Client: Which surface of the target does this minibinder cover?

Consultant: It lies along the helices of a KfrA N-terminal DNA-binding domain-containing protein from Rhodospirillales, over a strip rich in leucine and isoleucine and bordered by charged residues. All the structures and outcomes we discuss are model predictions, untested by experiment.

Client: Here is the target sequence: MGKDVTQIIAAGTALETAGKPVNGTALRRALGGEGRPDALLRVWETHKQTQTARPAALGPLIEQALSALRQPLEQLAEASWTGASDGLAARARELEAQLREAEEELGATIDRYDRAGAHATARIADLESALAAAHNQHQAERQVLQDKVRVLEEQLTARDDERQTVRALADLLPMLQQAVAAHPPSPDGDGKTKRRRSRRAQTNKRTVGSPLLDAITASTAVGPSAAPP

And here is the starting binder: SDWRRAFRRIVEESSPEELEEAIVELFRELLSSGERLDVDEIIDFLRSIPDLPISDTRRLRIFRRLLRALRDSLAS

This is the structural model for those sequences.
Amino acid sequence: MGKDVTQIIAAGTALETAGKPVNGTALRRALGGEGRPDALLRVWETHKQTQTARPAALGPLIEQALSALRQPLEQLAEASWTGASDGLAARARELEAQLREAEEELGATIDRYDRAGAHATARIADLESALAAAHNQHQAERQVLQDKVRVLEEQLTARDDERQTVRALADLLPMLQQAVAAHPPSPDGDGKTKRRRSRRAQTNKRTVGSPLLDAITASTAVGPSAAPP
Amino acid sequence: SDWRRAFRRIVEESSPEELEEAIVELFRELLSSGERLDVDEIIDFLRSIPDLPISDTRRLRIFRRLLRALRDSLAS
């Protein structure tokens, strides 16, 4: 039904890399046309919010720190090697203090990374929970619809059975009419008794005849089961 | 140059728990080898930390420990 979060993020990243706008319609197109555009965009926007809150890339931070450390290290190494002992201890203490400050700043940066990671983990757990809930709701709705389809199919089958009965009776009517015409009633010796009973049976139309006969007559003009799908 | 081969071996063979200690010890060996501080080798070692196949937080912890090891070597 829906796409998982990883697939949505991959589609948005691909659009971004290609320099294309990332909107709900573009995400849906990239995902094969499935999913609601606003829901897809919401997942992408949440991802961008999380990405924006990420700490600065580690490589540039380390290069900046190394740039600041290179010259003091070279100066100390030169002074130590050449035996320029005056001020060597002062230079070492200054570099030691500089390194201590860098260690403290890295500690603060590590704390920020830990908090960002905890936040991202919590956010992922929330999204996974919401996705599971949406999936469960969809499955429940699908079951309700499947039950309705089953009931409607049973009703259609019953209606088709009724129509087949009416059609079968309508098909028999010309054959019965032809048989009556081919074998006229016997002349009256026994026929008077047969005529009286035949006449009584015809006058008993109230219980047998009108709705069924009307249905037979109407069925030659109406064939809803013959309609195409 | 020897540290580069050992560094690669540590990365390939160590668990993430063992990786940090092994890298710090290798750096201490680098700092204690030779007659003078080899600043180019120290900087190259520190530049290798962002490339480790571990989380950014672990990379930062290792880097911080390397700076502490460097500071300690200056006190001696």

Each variant is compared with the parent sequence, meaning the best design so far. What does R71Y, in the binder's fourth helix, do?

Consultant: It is predicted to bind far worse. Binder Arg71 lies against target Glu96, Leu99 and Arg100 and forms a salt bridge with Glu103. Tyrosine cannot supply that positive charge, a plausible cause, though the variant has no reliable docked structure to inspect.

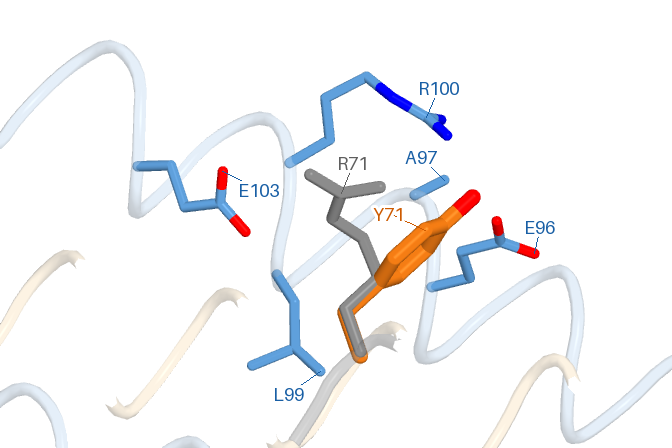
R71Y overlaid on the parent's pose near target Glu96, Leu99, Arg100 and Glu103, with the old side chain gray, the new one orange and target residues blue. Here and below, any dashes link polar atoms that lie close in one sampled model; the text counts only contacts that most of the models share.

Client: What about R71N together with F63L?

Consultant: This is a much poorer predicted binder, and its placement is uncertain. In the parent sequence, binder Phe63 rests on target Ile62, Leu66 and Leu106. Leucine offers less hydrophobic surface, while asparagine lacks arginine's reach and charge. Either change could be responsible.

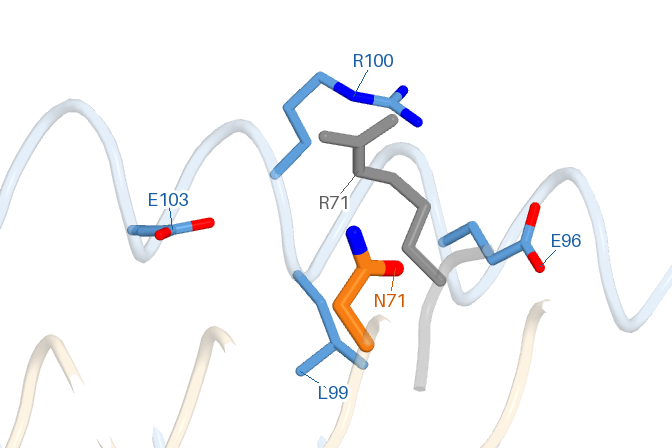
R71N beside target Glu96, Leu99, Arg100 and Glu103.

Client: And R71K alone?

Consultant: It is predicted to bind worse. Lysine keeps the salt bridge to target Glu103, but binder Arg64 and Arg68 lose their hydrogen bonds with that residue. Charge seems to be only part of the requirement, with arginine's shape perhaps keeping its neighbours aligned.

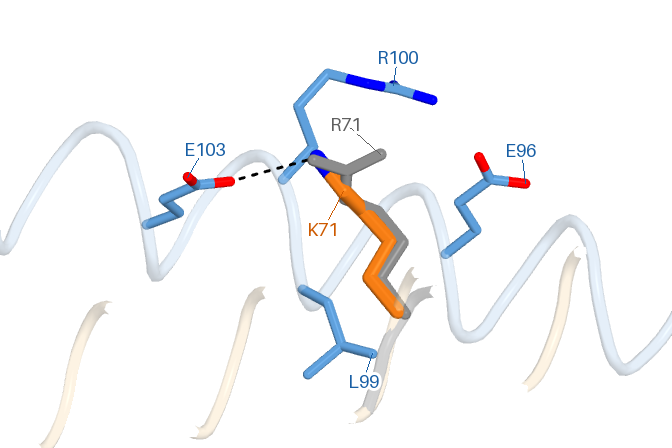
R71K with target Glu96, Leu99, Arg100 and Glu103.

Client: How does T57V fare, near the start of that helix?

Consultant: It is predicted to bind better and becomes the parent sequence. Threonine only grazes target Ile110, Tyr113 and Asp114, whereas valine settles against Tyr113. Swapping a hydroxyl for a methyl may suit the aromatic ring in this setting.

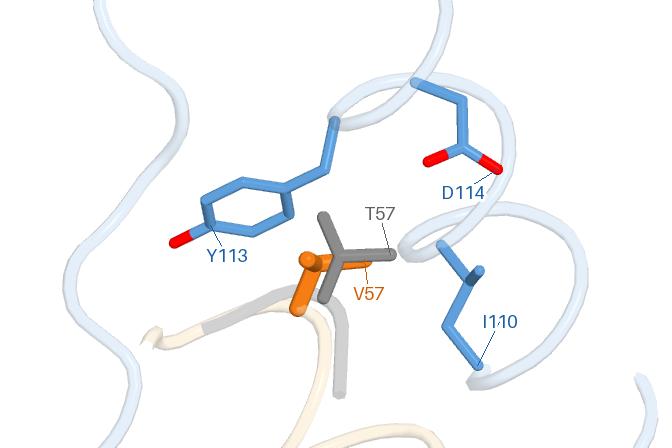
T57V near target Ile110, Tyr113 and Asp114.

Client: What happens with L30Y in the second helix and P50E in the third?

Consultant: The pair makes a better predicted binder, so both carry forward. Position 30 has no lasting target contact either way. Glu50 touches target Ile62 as proline does, despite the like charge of Glu63 nearby. Elsewhere, binder Leu37 gains target Leu76, and binder Leu60 gains Leu61 and Ile62. Removing proline may let the helix settle differently, but neither change can be credited alone.

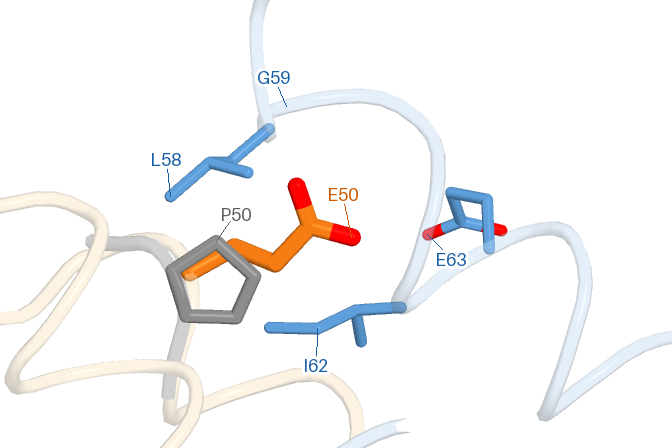
P50E beside target Leu58, Gly59, Ile62 and Glu63.

Client: Back in the fourth helix, what about R64A?

Consultant: Predicted binding is far worse. Binder Arg64 stretches over target Glu103, Leu106 and Gly107 and hydrogen-bonds to the Glu103 backbone. Alanine retains only the Leu106 contact. Glycine leaves an open patch on a helix, and covering this one probably takes a long side chain.

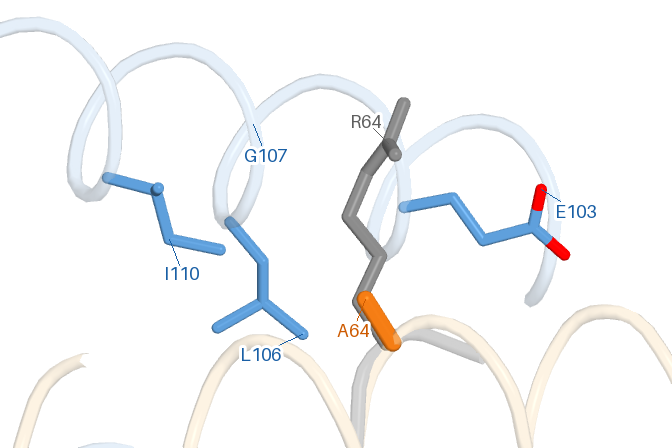
R64A against target Glu103, Leu106, Gly107 and Ile110.

Client: And L60A with L67M?

Consultant: That variant is a poorer predicted binder. Ala60 still touches target Leu58 and Ile110 but gives up Leu61 and Ile62. Met67 keeps target Leu99 and adds Ala65 and Ala102. Lost hydrophobic filling at 60 may outweigh those additions, though the effects are not separated.

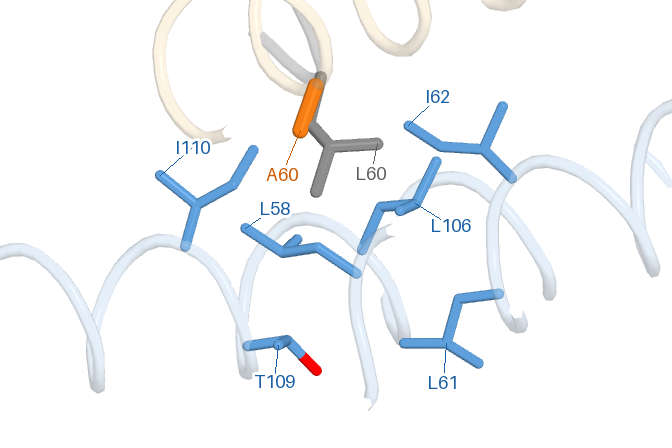
L60A among target Leu58, Leu61, Ile62 and Ile110.

Client: What do I43F and R68Y do together?

Consultant: They are predicted to make binding much worse, leaving no dependable model of the complex. In the parent sequence, Ile43 on the third helix meets target Arg70 and Leu73, while binder Arg68 lies against Glu103. Aromatic rings might crowd either site, and tyrosine also removes a positive charge beside an acid.

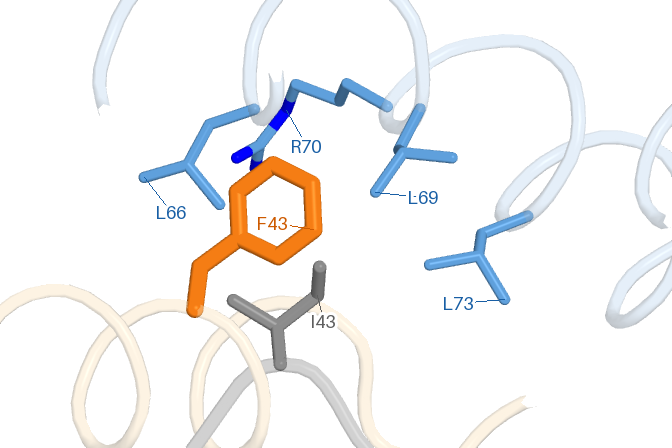
I43F near target Leu66, Leu69, Arg70 and Leu73.

Client: How about E50Y with R68H?

Consultant: The combination is predicted to bind worse. Tyr50 keeps the contact with target Ile62 and adds hydrogen bonds to Glu63 and the Gly59 backbone, and His68 hydrogen-bonds to target Glu103. Binder Leu60 does lose target Leu61, but the contacts give no clear explanation.

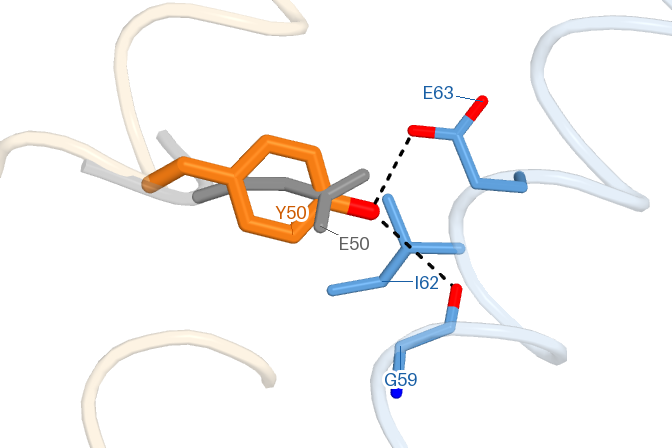
E50Y beside target Gly59, Ile62 and Glu63.

Client: And D40I with R64G?

Consultant: A far poorer predicted binder results, with no trustworthy pose. Isoleucine cannot form the salt bridge that binder Asp40 makes with target Arg70. Glycine removes the side chain spanning target Glu103 to Gly107 and tends to loosen helices. Given R64A, the change at 64 could suffice, so the cost of D40I is unknown.

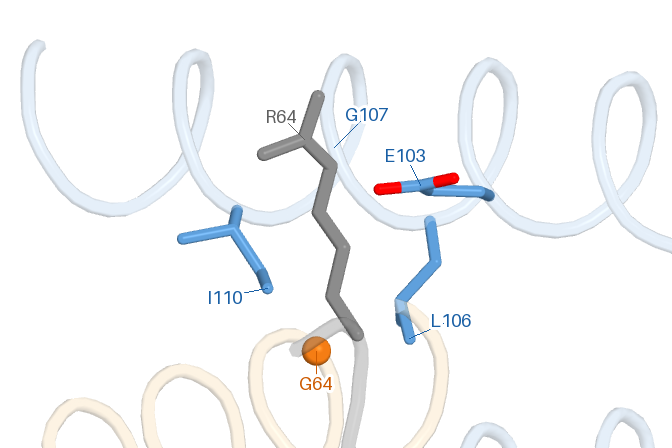
R64G with target Glu103, Leu106, Gly107 and Ile110.

Client: What does R59A do, early in the fourth helix?

Consultant: It is predicted to bind better and is the new parent sequence. Arginine hardly reaches target Ile62, while alanine sits against Leu58. Binder Ile43, Ile49 and Glu50 pick up target Leu66, Ile62 and Gly59 respectively, although some other contacts lapse. A small, helix-favoring residue may allow a closer fit.

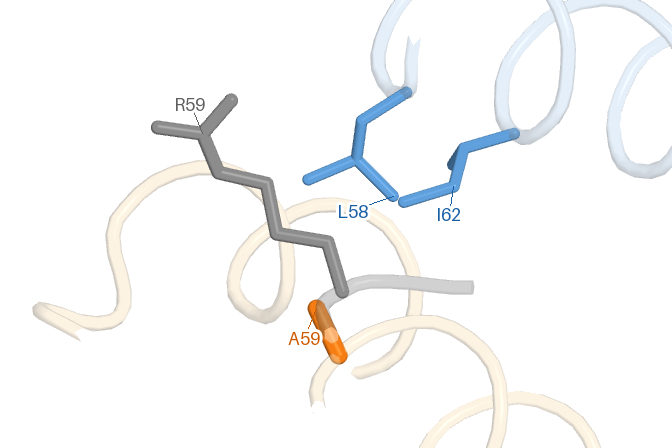
R59A near target Leu58 and Ile62.

Client: And L67G, further along?

Consultant: This variant is predicted to bind much worse and cannot be placed with confidence. Binder Leu67 normally contacts target Leu69 and Leu99, in the middle of the hydrophobic strip. Glycine would probably leave a cavity and make the helix more flexible.

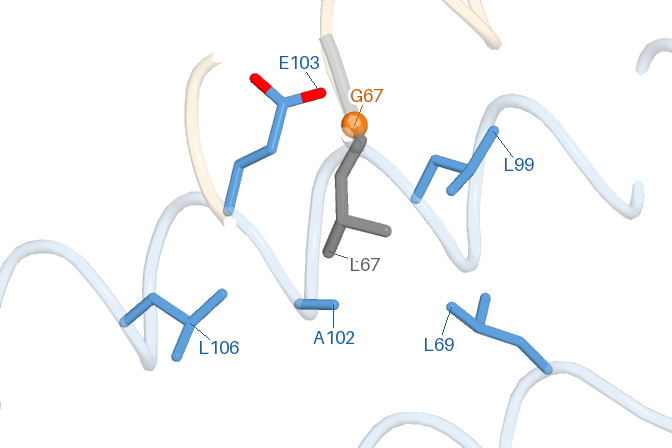
L67G overlaid on the parent's pose, with target Leu69, Leu99, Ala102 and Leu106.

Client: What about R47K plus L74I?

Consultant: Predicted binding is about the same, so the parent sequence stays. Lys47 preserves arginine's salt bridge to target Glu63 and its contact with Leu66. Ile74 keeps target Leu95 and trades Glu96 for Leu76 and Ala92. Both sites appear to accept similar chemistry, at least in combination.

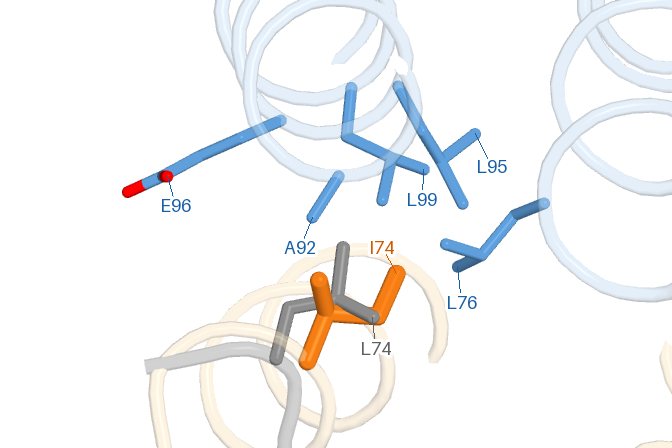
L74I among target Leu76, Ala92, Leu95 and Glu96.

Client: How do V39M and L67K fare?

Consultant: They give a much poorer predicted binder whose docking is unresolved. In the parent sequence, Val39 touches target Leu73 and Glu74, and Leu67 lies among target leucines. Burying lysine's charge there is a likely penalty, though the longer methionine could contribute.

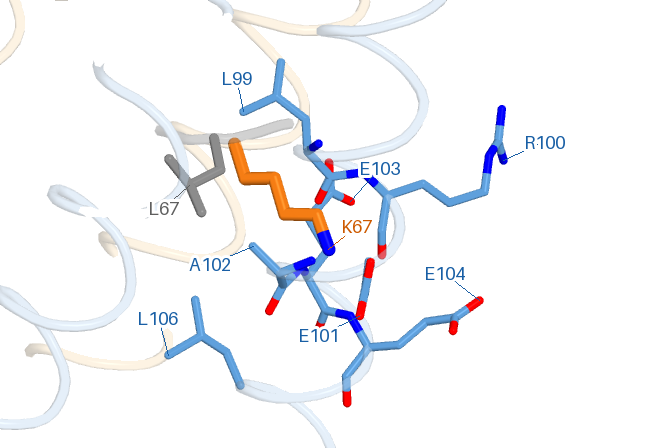
L67K overlaid on the parent's pose, with target Leu99, Ala102, Glu103 and Leu106.

Client: What does E50Y do by itself?

Consultant: It is predicted to bind worse. Tyrosine replaces the charge repulsion with target Glu63 by a hydrogen bond, yet binder Ile43, Asp56 and Leu67 lose target Leu66, Tyr113 and Leu69 respectively. Accommodating the ring may shift the binder, so that a local gain costs packing elsewhere.

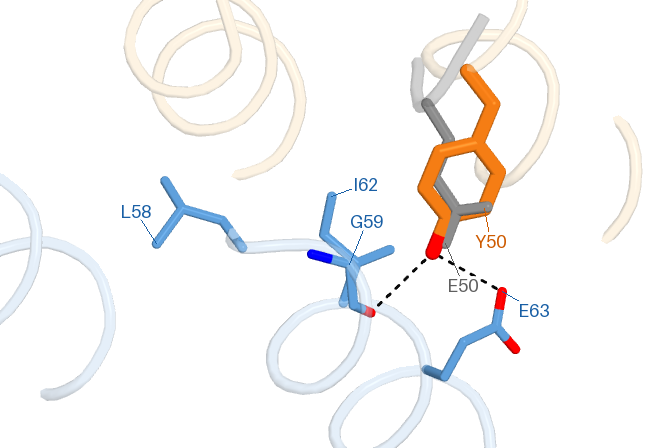
E50Y with target Leu58, Gly59, Ile62 and Glu63.

Client: And V57T, restoring the original residue?

Consultant: Predicted binding is essentially unchanged, and valine stays. Either side chain now rests on target Tyr113. Valine's earlier advantage therefore seems to depend on the surrounding sequence, which has since changed.

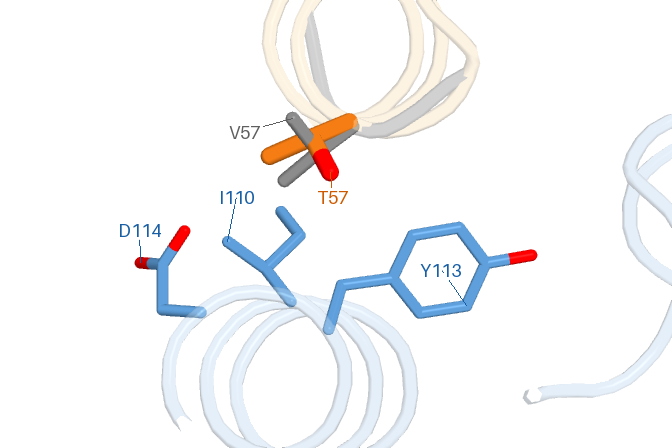
V57T near target Ile110, Tyr113 and Asp114.

Client: What about F63Y with R68S?

Consultant: That pair is predicted to bind far worse. Tyr63 touches the same target residues as phenylalanine, Ile62, Ala65, Leu66 and Leu106, but brings a hydroxyl into nonpolar surroundings. Ser68 makes a backbone hydrogen bond to target Glu103 but lacks arginine's salt bridge. The buried hydroxyl, the missing charge or both could explain it.

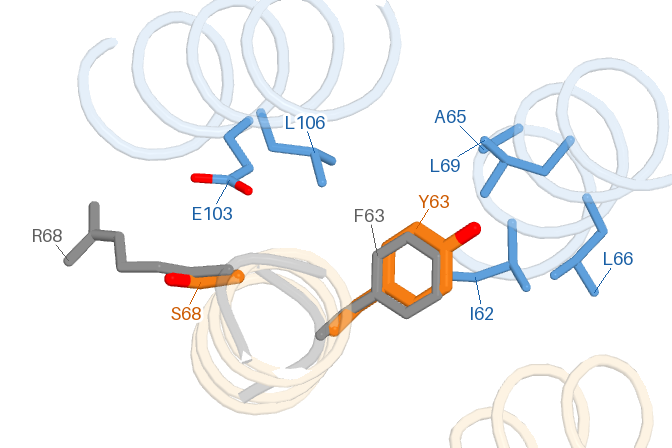
F63Y and R68S with target Ile62, Ala65, Leu66, Glu103 and Leu106.

Client: And L19I, in the second helix?

Consultant: It is a comparable predicted binder and is not carried forward. Neither side chain makes sustained contact with the target, consistent with a conservative swap away from the interface.

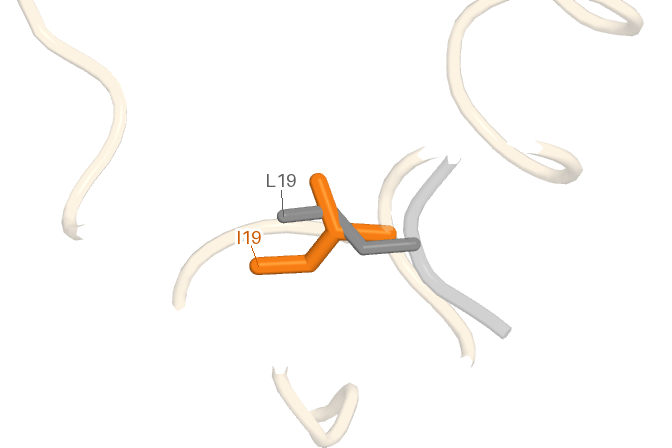
L19I, with no target residue close enough to draw.

Client: Which design is best overall?

Consultant: The one carrying L30Y, P50E, T57V and R59A. It is predicted to bind far better than the starting binder, with a confidently modelled interface. Its sequence is: SDWRRAFRRIVEESSPEELEEAIVELFREYLSSGERLDVDEIIDFLRSIEDLPISDVRALRIFRRLLRALRDSLAS

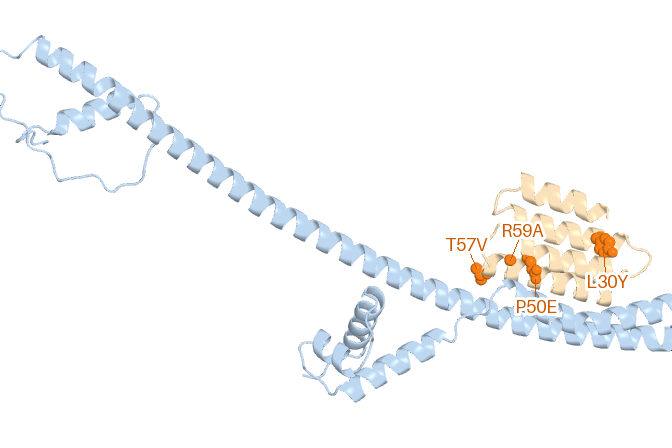
The whole final complex, with the target pale blue, the binder pale orange and the side chains that differ from the start as orange spheres.

Client: So what does this target want from a binder?

Consultant: The predictions favor a nonpolar centre, with binder Leu60, Phe63 and Leu67 filling the target's hydrophobic strip, flanked by Val39, Ile43, Leu46, Leu70 and Leu74. Around target Glu103 they favor arginine at binder positions 64 and 71, and possibly 68, which is never changed alone. Along the other edge, binder Asp40 pairs with target Arg70, and a positive residue at 47 pairs with target Glu63. Alanine is preferred to arginine at binder position 59, and glutamate to tyrosine at 50, while 57 accepts valine or threonine in the final setting.

They argue against cutting back the side chains at 64 or 67, or replacing Arg71, even with lysine. Less directly, the paired changes warn against shrinking Leu60, putting a ring at 43, or adding polar groups at 63 or 67. An extra hydrogen bond at the rim seems a poor trade if it disturbs the central packing.